# Nanobody binding to CutA

The binder covers a patch of the alphaproteobacterial divalent-cation tolerance protein CutA where helices and strands meet a loop carrying glutamates and prolines. This surface mixes charged side chains, aromatic rings and exposed backbone. Every structure and outcome described here comes from a model's prediction, and none from an experiment.

Target sequence: MSDVSLIYTTWPDEKSARQAAAKLLEARMIACANLLPGGTSFFQWQGRVQAETEWVMILKTARGAACAEAVKALHPYEEPAILEWLVEPDGSSAGFLDWVRAETLR

Starting nanobody (VHH, 121 residues): QVQLVESGGGLVQAGGSLRLSCAASGRDVDKFRMGWFRQAPGKEREFVAVVGWTNLYTDYAHSVKGRFTISRDNAKNTVYLQMNSLKPEDTAVYYCAVIRQLRKNELTIYWGQGTQVTVSS

Folding the sequences together gives this model.
């Protein structure tokens, strides 16, 4: 039984996120992507608090490690935000998890 | 300290093909995106194509999509631009670029000296 993961990612613009989602779906690295518009990232950078509009994209996969590596290869940043959360099966929709496995494990 | 050495430019008839090469050297160049830009006489430099630090990510200007292919050989730190079905409007100086992006608004581009491509009708 393969674990299902959510992969949290952030992107500088809609175009880069959409292109990555399309390539990840085509390669069966993910079952779906949720792209959230208009997010504001706040962070410290070079001694100052900065704010930038970014796009959050959440990926659903049973191939978490391979997916994270593929995201890194598709991302415009040197060190992009790529955070993996394992899904707890007992608290989740079993049919949905089965669908994620079927789409990403063939 | 990134050095870029371009080659492959020249004169070609419309409908023909050329392959440009750019060898990059310097610290951590294998971790940066690479690309091609071009500048026609009297015009601003414009984006042509980009490849990620692997060949998994590529993107193209609309005007060249389907005709040009960018690729990368990390063993040689070399990026290639295969240009097919060339048109007179592709005539320009083509610049190799190494593109470093740390954050959305923290972007640095290192430029080559350029190679001339001339497409005759």
């Amino acid at each position: 039984m393969s674990d299902v993961s959510l992969i949290y990612t952030t992107w500088p613009d809609e175009k880069s996120a959409r292109q990555a989602a399309a390539k990840l779906l085509e390669a069966r690295m993910i079952a779906c992507a949720n792209l959230l518009p208009g997010g504001t990232s706040f962070f410290q950078w070079q001694g100052r608090v900065q704010a930038e509009t970014e796009w959050v994209m959440i990926l659903k996969t049973a191939r978490g490690a391979a997916c994270a590596e593929a995201v890194k290869a598709l991302h415009p940043y040197e060190e992009p935000a790529i955070l993996e959360w394992l899904v707890e099966p007992d608290g989740s929709s079993a049919g949905f998890l089965d669908w994620v496995r079927a789409e990403t494990l063939r | 300290q990134v050095q870029l050495v371009e080659s492959g430019g020249g004169l070609v008839q419309a409908g023909g093909s050329l392959r440009l090469s750019c060898a990059a050297s310097g610290r951590d160049v294998d971790k940066f995106r690479m690309g091609w830009f071009r500048q026609a006489p009297g015009k601003e430099r414009e984006f042509v194509a980009v490849v990620g630090w692997t060949n998994l990510y590529t993107d193209y200007a609309h005007s060249v999509k389907g005709r040009f292919t960018i690729s990368r050989d990390n063993a040689k730190n070399t990026v290639y631009l295969q240009m097919n079905s060339l048109k007179p409007e592709d005539t320009a100086v083509y610049y190799c670029a190494v593109i470093r992006q740390l954050r959305k608004n923290e972007l640095t581009i290192y430029w080559g000296q350029g190679t001339q491509v001339t497409v005759s009708s």

Numbering runs sequentially along each chain and follows no antibody scheme. Each step makes one or two swaps in the incumbent, the best binder up to that point, and is judged against it.

## The CDR1 and CDR3 loops

Step 1 makes F32R/K104P. Binder Phe32, in CDR1, rests against target Glu78. Binder Lys104, in CDR3, hydrogen-bonds to the backbone of target Pro12 and Thr53, while its own backbone bonds to target Tyr77. The modeled complex suggests that the pair greatly loosens binding, so the starting design stays. No reliable binding arrangement emerges. Proline lacks both lysine's amine and a backbone NH, which could matter here, but the two swaps cannot be told apart.

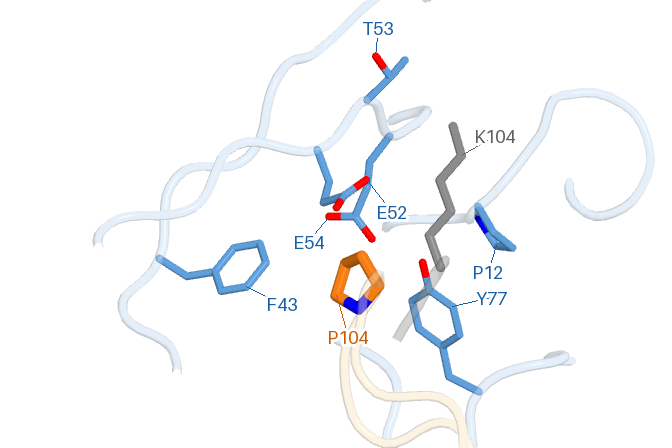
K104P near target Pro12, Thr53 and Tyr77, with the old side chain gray, the new one orange and target residues blue. The close-ups each come from a single predicted structure, whose polar contacts are dashed; the description keeps to bonds found in a majority of the models.

Step 2 makes D30S/E106N. Binder Asp30, in CDR1, has no lasting contact with CutA, and binder Glu106, in CDR3, lies against target Trp45. The predicted effect on binding is favorable, and this variant becomes the incumbent. Ser30 stays off the target and Asn106 still meets Trp45. Elsewhere, binder Arg33 gains a hydrogen bond to the backbone of target Leu74 and binder Tyr57 to target Gln19, while binder Trp53 loses its bond to the backbone of target Lys72. Shedding negative charge near an acidic surface may help, though this step credits neither swap alone.

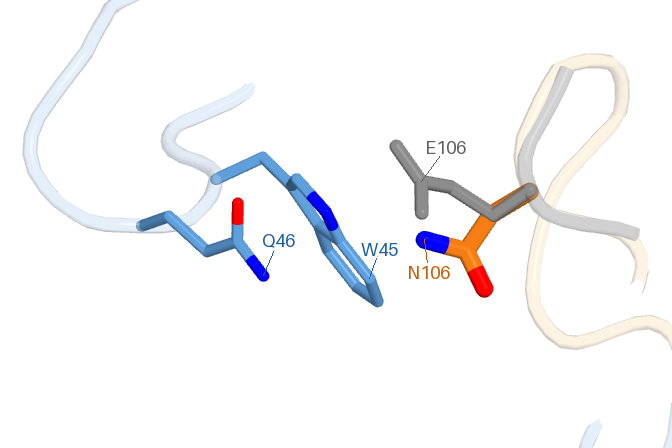
E106N beside target Trp45 and Gln46.

## Target Glu78 and the middle of CDR3

Step 3 makes G52I/R100L. Binder Gly52, in CDR2, only grazes target Ala73, while binder Arg100, in CDR3, forms a salt bridge with target Glu78. With these swaps, the modeled binder appears to bind far less tightly, and both are dropped. The variant cannot be placed with confidence. Leucine cannot pair with a carboxylate, and isoleucine may crowd the space that glycine leaves, so either could contribute.

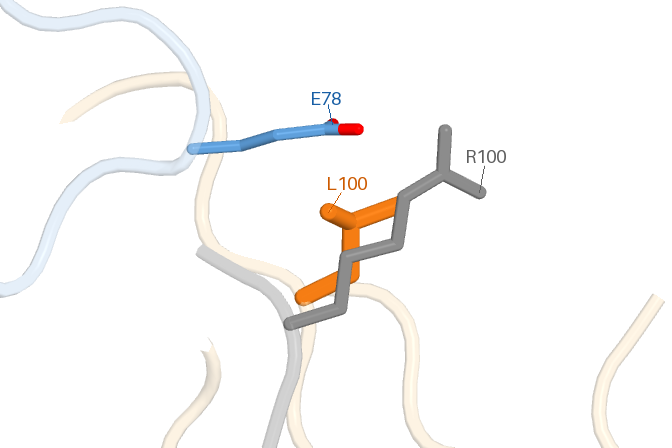
R100L beside target Glu78.

Step 4 makes F32W/R100L. Both original binder residues engage target Glu78, Phe32 by packing and Arg100 by charge. The change sharply decreases predicted affinity, and the incumbent stands. Again the model settles on no dependable complex. The recurrence of R100L casts suspicion on the lost salt bridge, although the bulkier ring at position 32 is not tested separately.

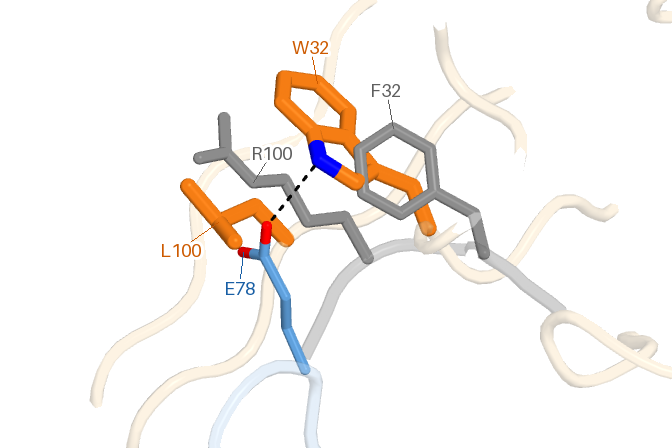
F32W/R100L around target Glu78.

Step 5 makes Q101D/R103L in CDR3. Binder Gln101 sits against target Pro76 and Tyr77 and bonds backbone to backbone with target Glu78. Binder Arg103 lies on target Phe43 and Trp45 and forms salt bridges with target Glu52 and Glu54. Computed binding is far down against the incumbent, and the pair is discarded. The new contacts are too uncertain to read. Adding an acid while removing a base plausibly suits this glutamate-rich surface poorly.

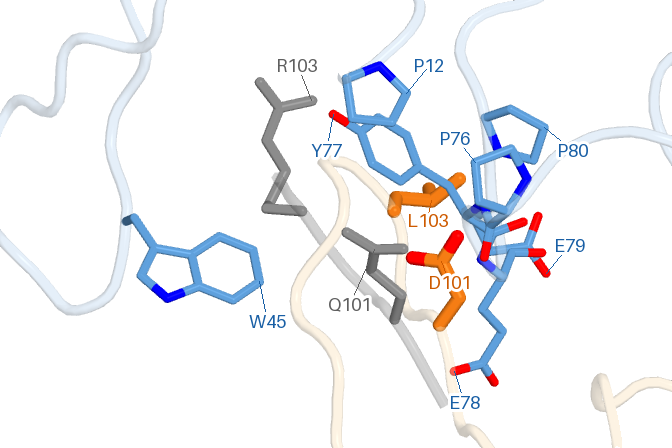
Q101D/R103L, with the variant laid onto the earlier design's pose, near target Trp45, Pro76, Tyr77 and Glu78.

Step 6 makes R100N alone, replacing the binder arginine that pairs with target Glu78. Predicted affinity shows a large decline from the incumbent, so Arg100 stays. Asn100 hardly reaches Glu78, and a new hydrogen bond from binder Asn106 to target Trp45 does not compensate. This swap isolates position 100 and suggests that polarity is not enough: the site probably needs arginine's length and positive charge.

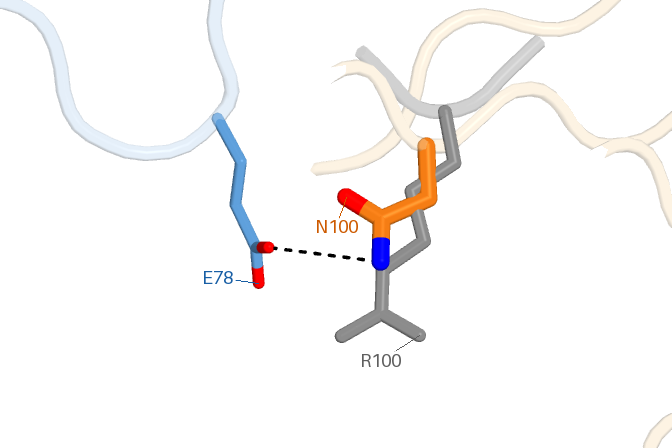
R100N beside target Glu78.

Step 7 makes Q101A/K104R. Binder Gln101 leans on target Pro76 and Tyr77, and binder Lys104 bonds to the backbone of target Pro12 and Thr53. The modeling suggests much looser binding than the incumbent's, and neither swap is kept. No trustworthy placement results. Arginine preserves the charge, but its broad, flat tip may not fit where lysine's compact amine does. The packing given up by alanine is another possible cause.

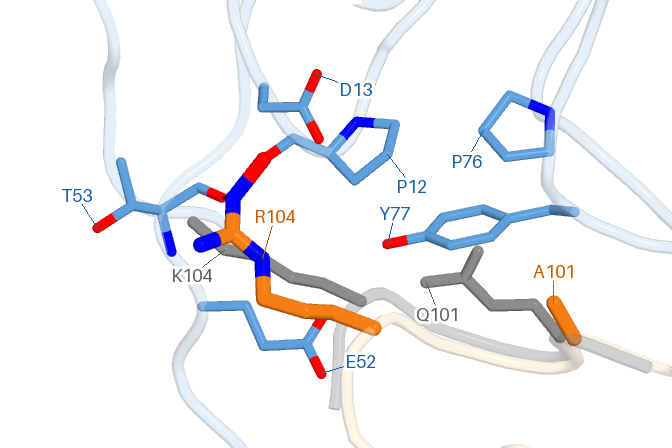
Q101A/K104R near target Pro12, Thr53, Pro76 and Tyr77.

## CDR2 and the end of a target helix

Step 8 makes W53R. Binder Trp53, in CDR2, lies against target Lys72 and Ala73, near where their helix gives way to the loop. The computed call on binding is favorable, and the swap joins the incumbent. Arg53 keeps that packing and adds hydrogen bonds to the backbone of target Lys72, Tyr77 and Glu78, although binder Arg33 loses its bond to target Leu74. Carbonyls at the end of a helix often lack partners, and arginine probably supplies them with donors while its long stem covers the surface the ring used to.

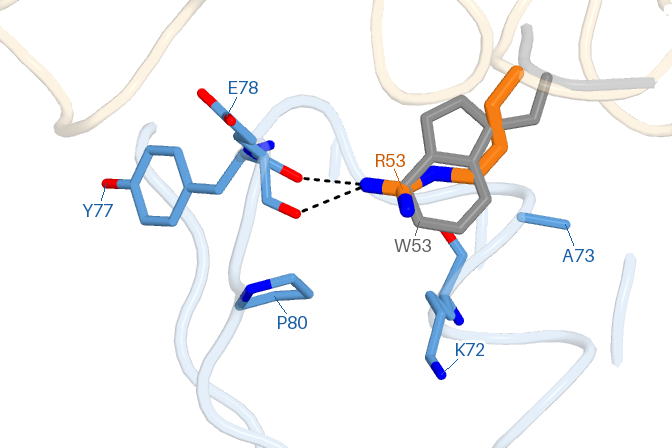
W53R among target Lys72, Ala73, Tyr77 and Glu78.

## Along CDR3

Step 9 makes N105G. Binder Asn105 hydrogen-bonds through its backbone to target Glu52. With glycine there, the binder is predicted to bind less tightly, so asparagine is retained. Gly105 makes the same bond, and the contacts leave the decline unexplained. One possibility is that glycine makes the loop more flexible and costlier to hold in its bound shape.

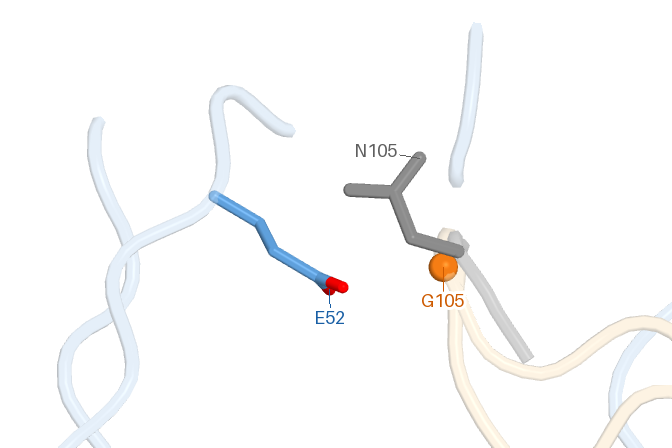
N105G beside target Glu52.

Step 10 makes R100Y/L102N. Binder Arg100 pairs with target Glu78, and binder Leu102 nestles against target Trp45 and Glu78. The change greatly decreases the binder's expected affinity and is set aside. The model offers no credible docking. Tyrosine cannot replace the charge at position 100, and asparagine is probably a poorer partner than leucine for an aromatic ring, but their shares of the loss are unknown.

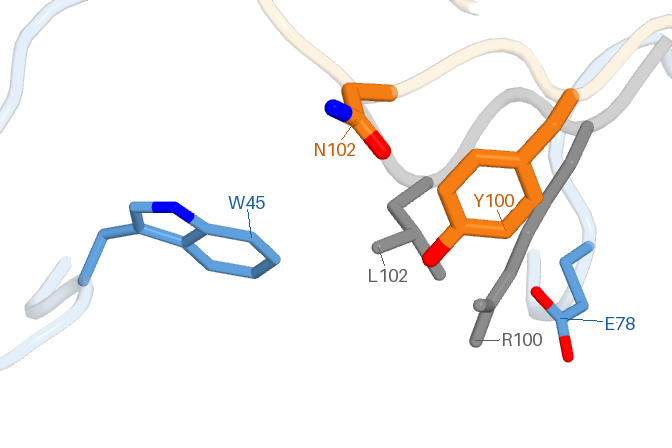
R100Y/L102N, with the variant laid onto the earlier design's pose, near target Trp45 and Glu78.

Step 11 makes L107K. Binder Leu107 sits late in CDR3 and makes no persistent contact with the target. Predicted binding is up, and the variant takes over as incumbent. Lys107 also stays clear of CutA, while binder Arg33 regains its hydrogen bond to the backbone of target Leu74. No direct contact at position 107 explains the gain. Longer-range attraction to the acidic patch, or a small shift in the loops, might account for it.

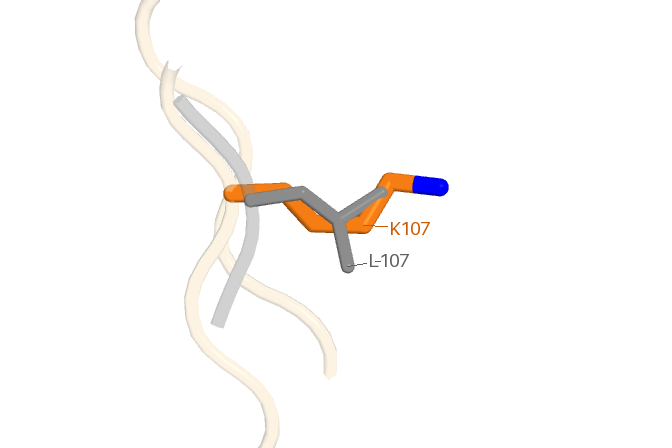
L107K, with no target residue close enough to be drawn.

Step 12 makes N106E, restoring the starting residue where binder Asn106 now just brushes target Trp45. Computed affinity declines from the incumbent's, so Asn106 remains. Glu106 sits more fully against Trp45. However, binder Arg103 loses its salt bridge with target Glu54 while adding packing against target Glu52, and binder Gln101 comes off target Pro76. A nearby acid may compete for Arg103 or repel the target's glutamates. This supports a role for E106N in the gain at step 2.

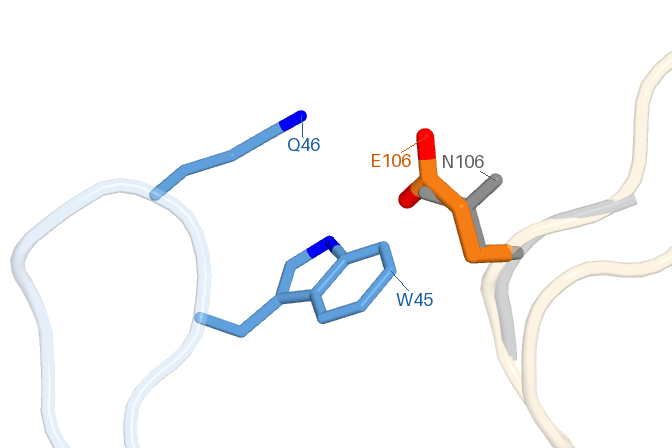
N106E beside target Trp45 and Gln46.

## Across the target's helix, loop and strands

Step 13 makes R33H/R100V. Binder Arg33, in CDR1, bonds to the backbone of target Leu74 and rests on target Pro76, while binder Arg100 pairs with target Glu78. The modeled complex points to far looser binding, and the incumbent is unchanged. His33 bonds to the backbone of target His75 and still meets Pro76, but Val100 scarcely contacts Glu78. Among other shifts, binder Lys31 moves its salt bridge from target Glu79 to Glu78. Losing Arg100 could be enough to explain the result, so the effect of histidine remains open.

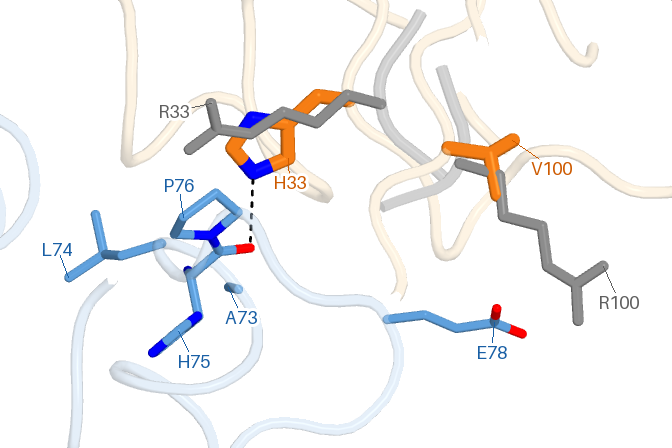
R33H/R100V near target Leu74, His75, Pro76 and Glu78.

Step 14 makes R103W. Binder Arg103 spans the target's strands, lying on Phe43 and Trp45 and pairing with Glu52 and Glu54. The predicted effect on binding is strongly unfavorable, and arginine stays. The binder docks differently, with Trp103 against target Ala81. A large ring alone seems insufficient at a site where arginine can both cover aromatic residues and balance acids.

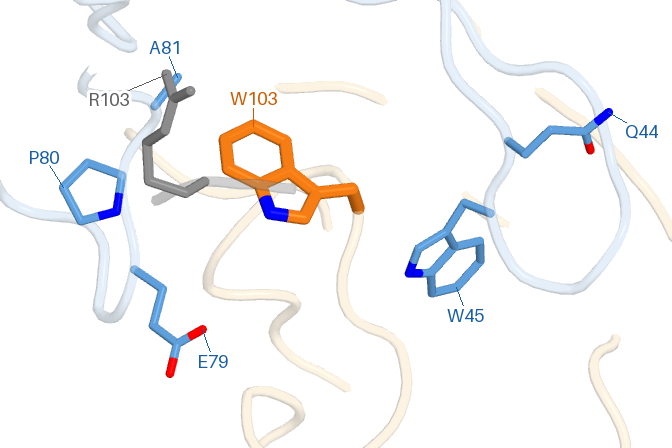
R103W, with the old binder laid onto the new pose, near target Trp45, Pro80 and Ala81.

Step 15 makes R33Q/L56I. Binder Arg33 engages target Leu74 and Pro76, and binder Leu56, in CDR2, covers Ala70, Ala73 and Leu74 on the target helix. With this pair, the modeled binder appears to hold the target much less tightly, and both swaps are dropped. Gln33 only skims Pro76, and Ile56 makes glancing contact with target Lys23, Ala73 and Leu74. Glutamine's shorter reach and isoleucine's branching near the backbone may each spoil the fit.

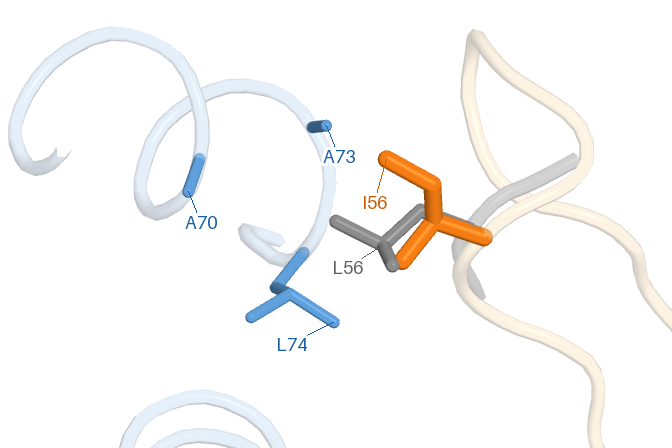
L56I beside target Ala70, Ala73 and Leu74.

Step 16 makes R33E, reversing the charge of the binder residue that bonds to the backbone of target Leu74 and lies on target Pro76. The change steeply decreases predicted affinity and is not carried forward. Glu33 still touches Pro76 but loses the hydrogen bond. Binder Leu56 also lifts from target Ala70 and Ala73, and binder Tyr57 from target Leu74. A carboxylate cannot donate a hydrogen bond to a carbonyl, and its charge may unsettle the neighboring CDR2 contacts.

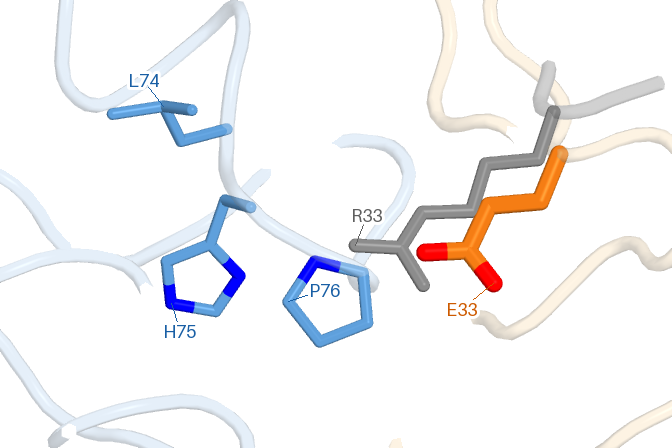
R33E near target Leu74, His75 and Pro76.

## The acidic loop and its neighbors

Step 17 makes K31G. Binder Lys31, in CDR1, runs along target Glu78 and forms a salt bridge with target Glu79. Expected binding is down against the incumbent, which keeps its lysine. Gly31 has no stable contact with the target. The lost charge pair and packing are the simplest explanation, although added flexibility could contribute.

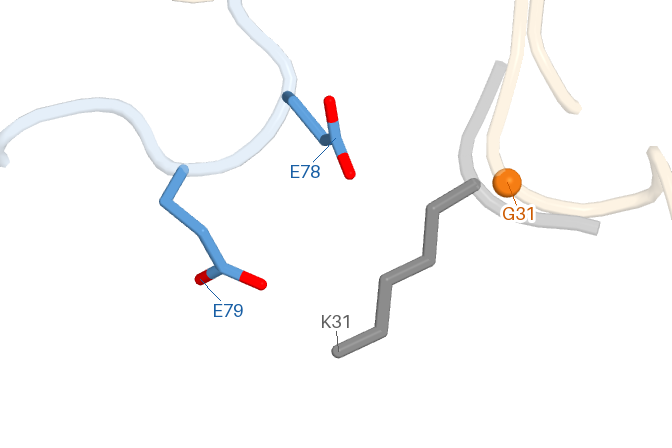
K31G beside target Glu78 and Glu79.

Step 18 makes R53V. Binder Arg53 rests on target Lys72 and Ala73 and bonds to the backbone of target Lys72, Tyr77 and Glu78. Modeled affinity declines from the incumbent's, and Arg53 stays. Val53 reaches only Ala73, and binder Lys31 loses its hold on target Glu78 and Glu79. Together with step 8, this suggests that the position rewards a long hydrogen-bond donor over a hydrophobic side chain, large or small.

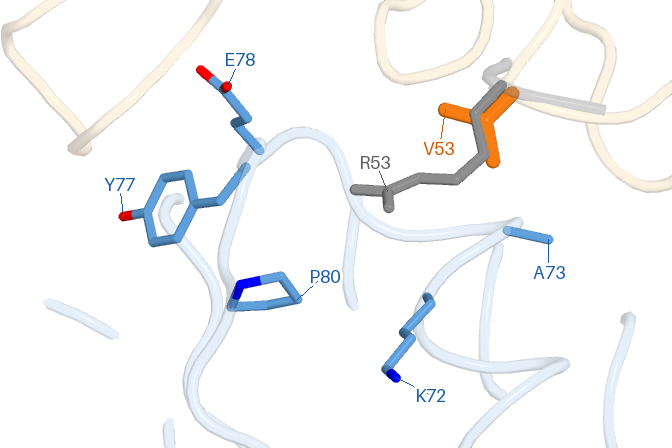
R53V among target Lys72, Ala73, Tyr77 and Glu78.

Step 19 makes Q101L/N106E. Binder Gln101 lies against target Pro76 and Tyr77 and shares a backbone hydrogen bond with target Glu78, while binder Asn106 grazes target Trp45. The modeled complex suggests looser binding, so the incumbent stands. Leu101 preserves glutamine's contacts, and Glu106 lightly touches target Trp45 and Gln46. Binder Arg103 again loses its salt bridge with target Glu54. The resemblance to step 12 suggests that N106E could account for the decline, with no sign that leucine offsets it.

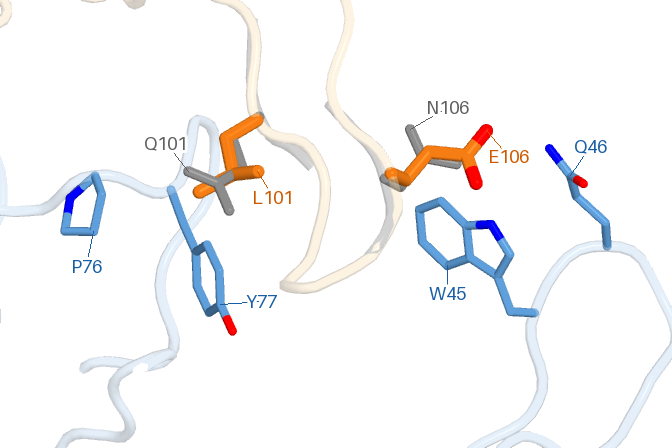
Q101L/N106E near target Trp45, Gln46, Pro76 and Tyr77.

## The whole interface

The best design overall is the incumbent from step 11, carrying D30S/W53R/E106N/L107K. Its predicted binding is far better than the starting design's, and its modeled interface is moderately confident.

Final sequence: QVQLVESGGGLVQAGGSLRLSCAASGRDVSKFRMGWFRQAPGKEREFVAVVGRTNLYTDYAHSVKGRFTISRDNAKNTVYLQMNSLKPEDTAVYYCAVIRQLRKNNKTIYWGQGTQVTVSS

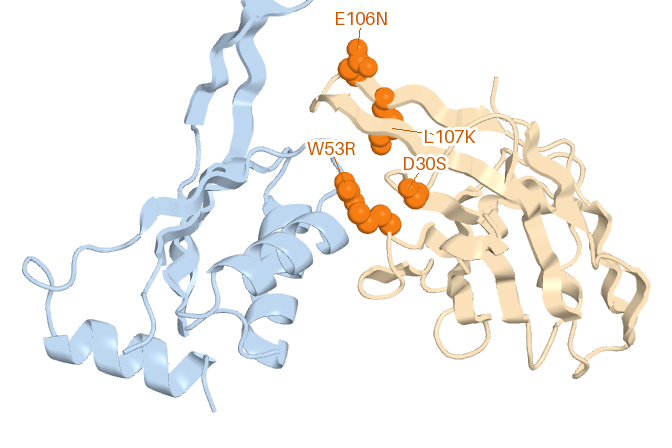
The whole final complex, with the target pale blue, the binder pale orange and the side chains that differ from the start as orange spheres.

## What this target wants from a binder

The predictions favor long, positively charged side chains that reach the target's glutamates and exposed backbone. Single swaps give the strongest support to binder Arg100 at target Glu78, binder Arg103 on the aromatic and acidic strand surface, and binder Arg33 at target Leu74 and Pro76. They also favor binder Arg53 as a donor to the backbone at the helix end, and binder Lys31 opposite target Glu79.

Around these, the modeled interface uses hydrophobic packing from binder Phe32, Leu56 and Leu102, packing and backbone pairing from binder Gln101, and hydrogen bonds from binder Lys104. These positions are changed only in paired swaps, so their individual needs are less certain. At the binder's edge, the predictions prefer asparagine to glutamate at 106 and lysine to leucine at 107. Binder Ser30 is carried along without a separate test.

The predictions argue against acids at binder positions 33 and 106, neutral replacements for the interface arginines, and glycine at binder positions 31 and 105. As position 105 shows, keeping the same contacts does not guarantee the same predicted binding.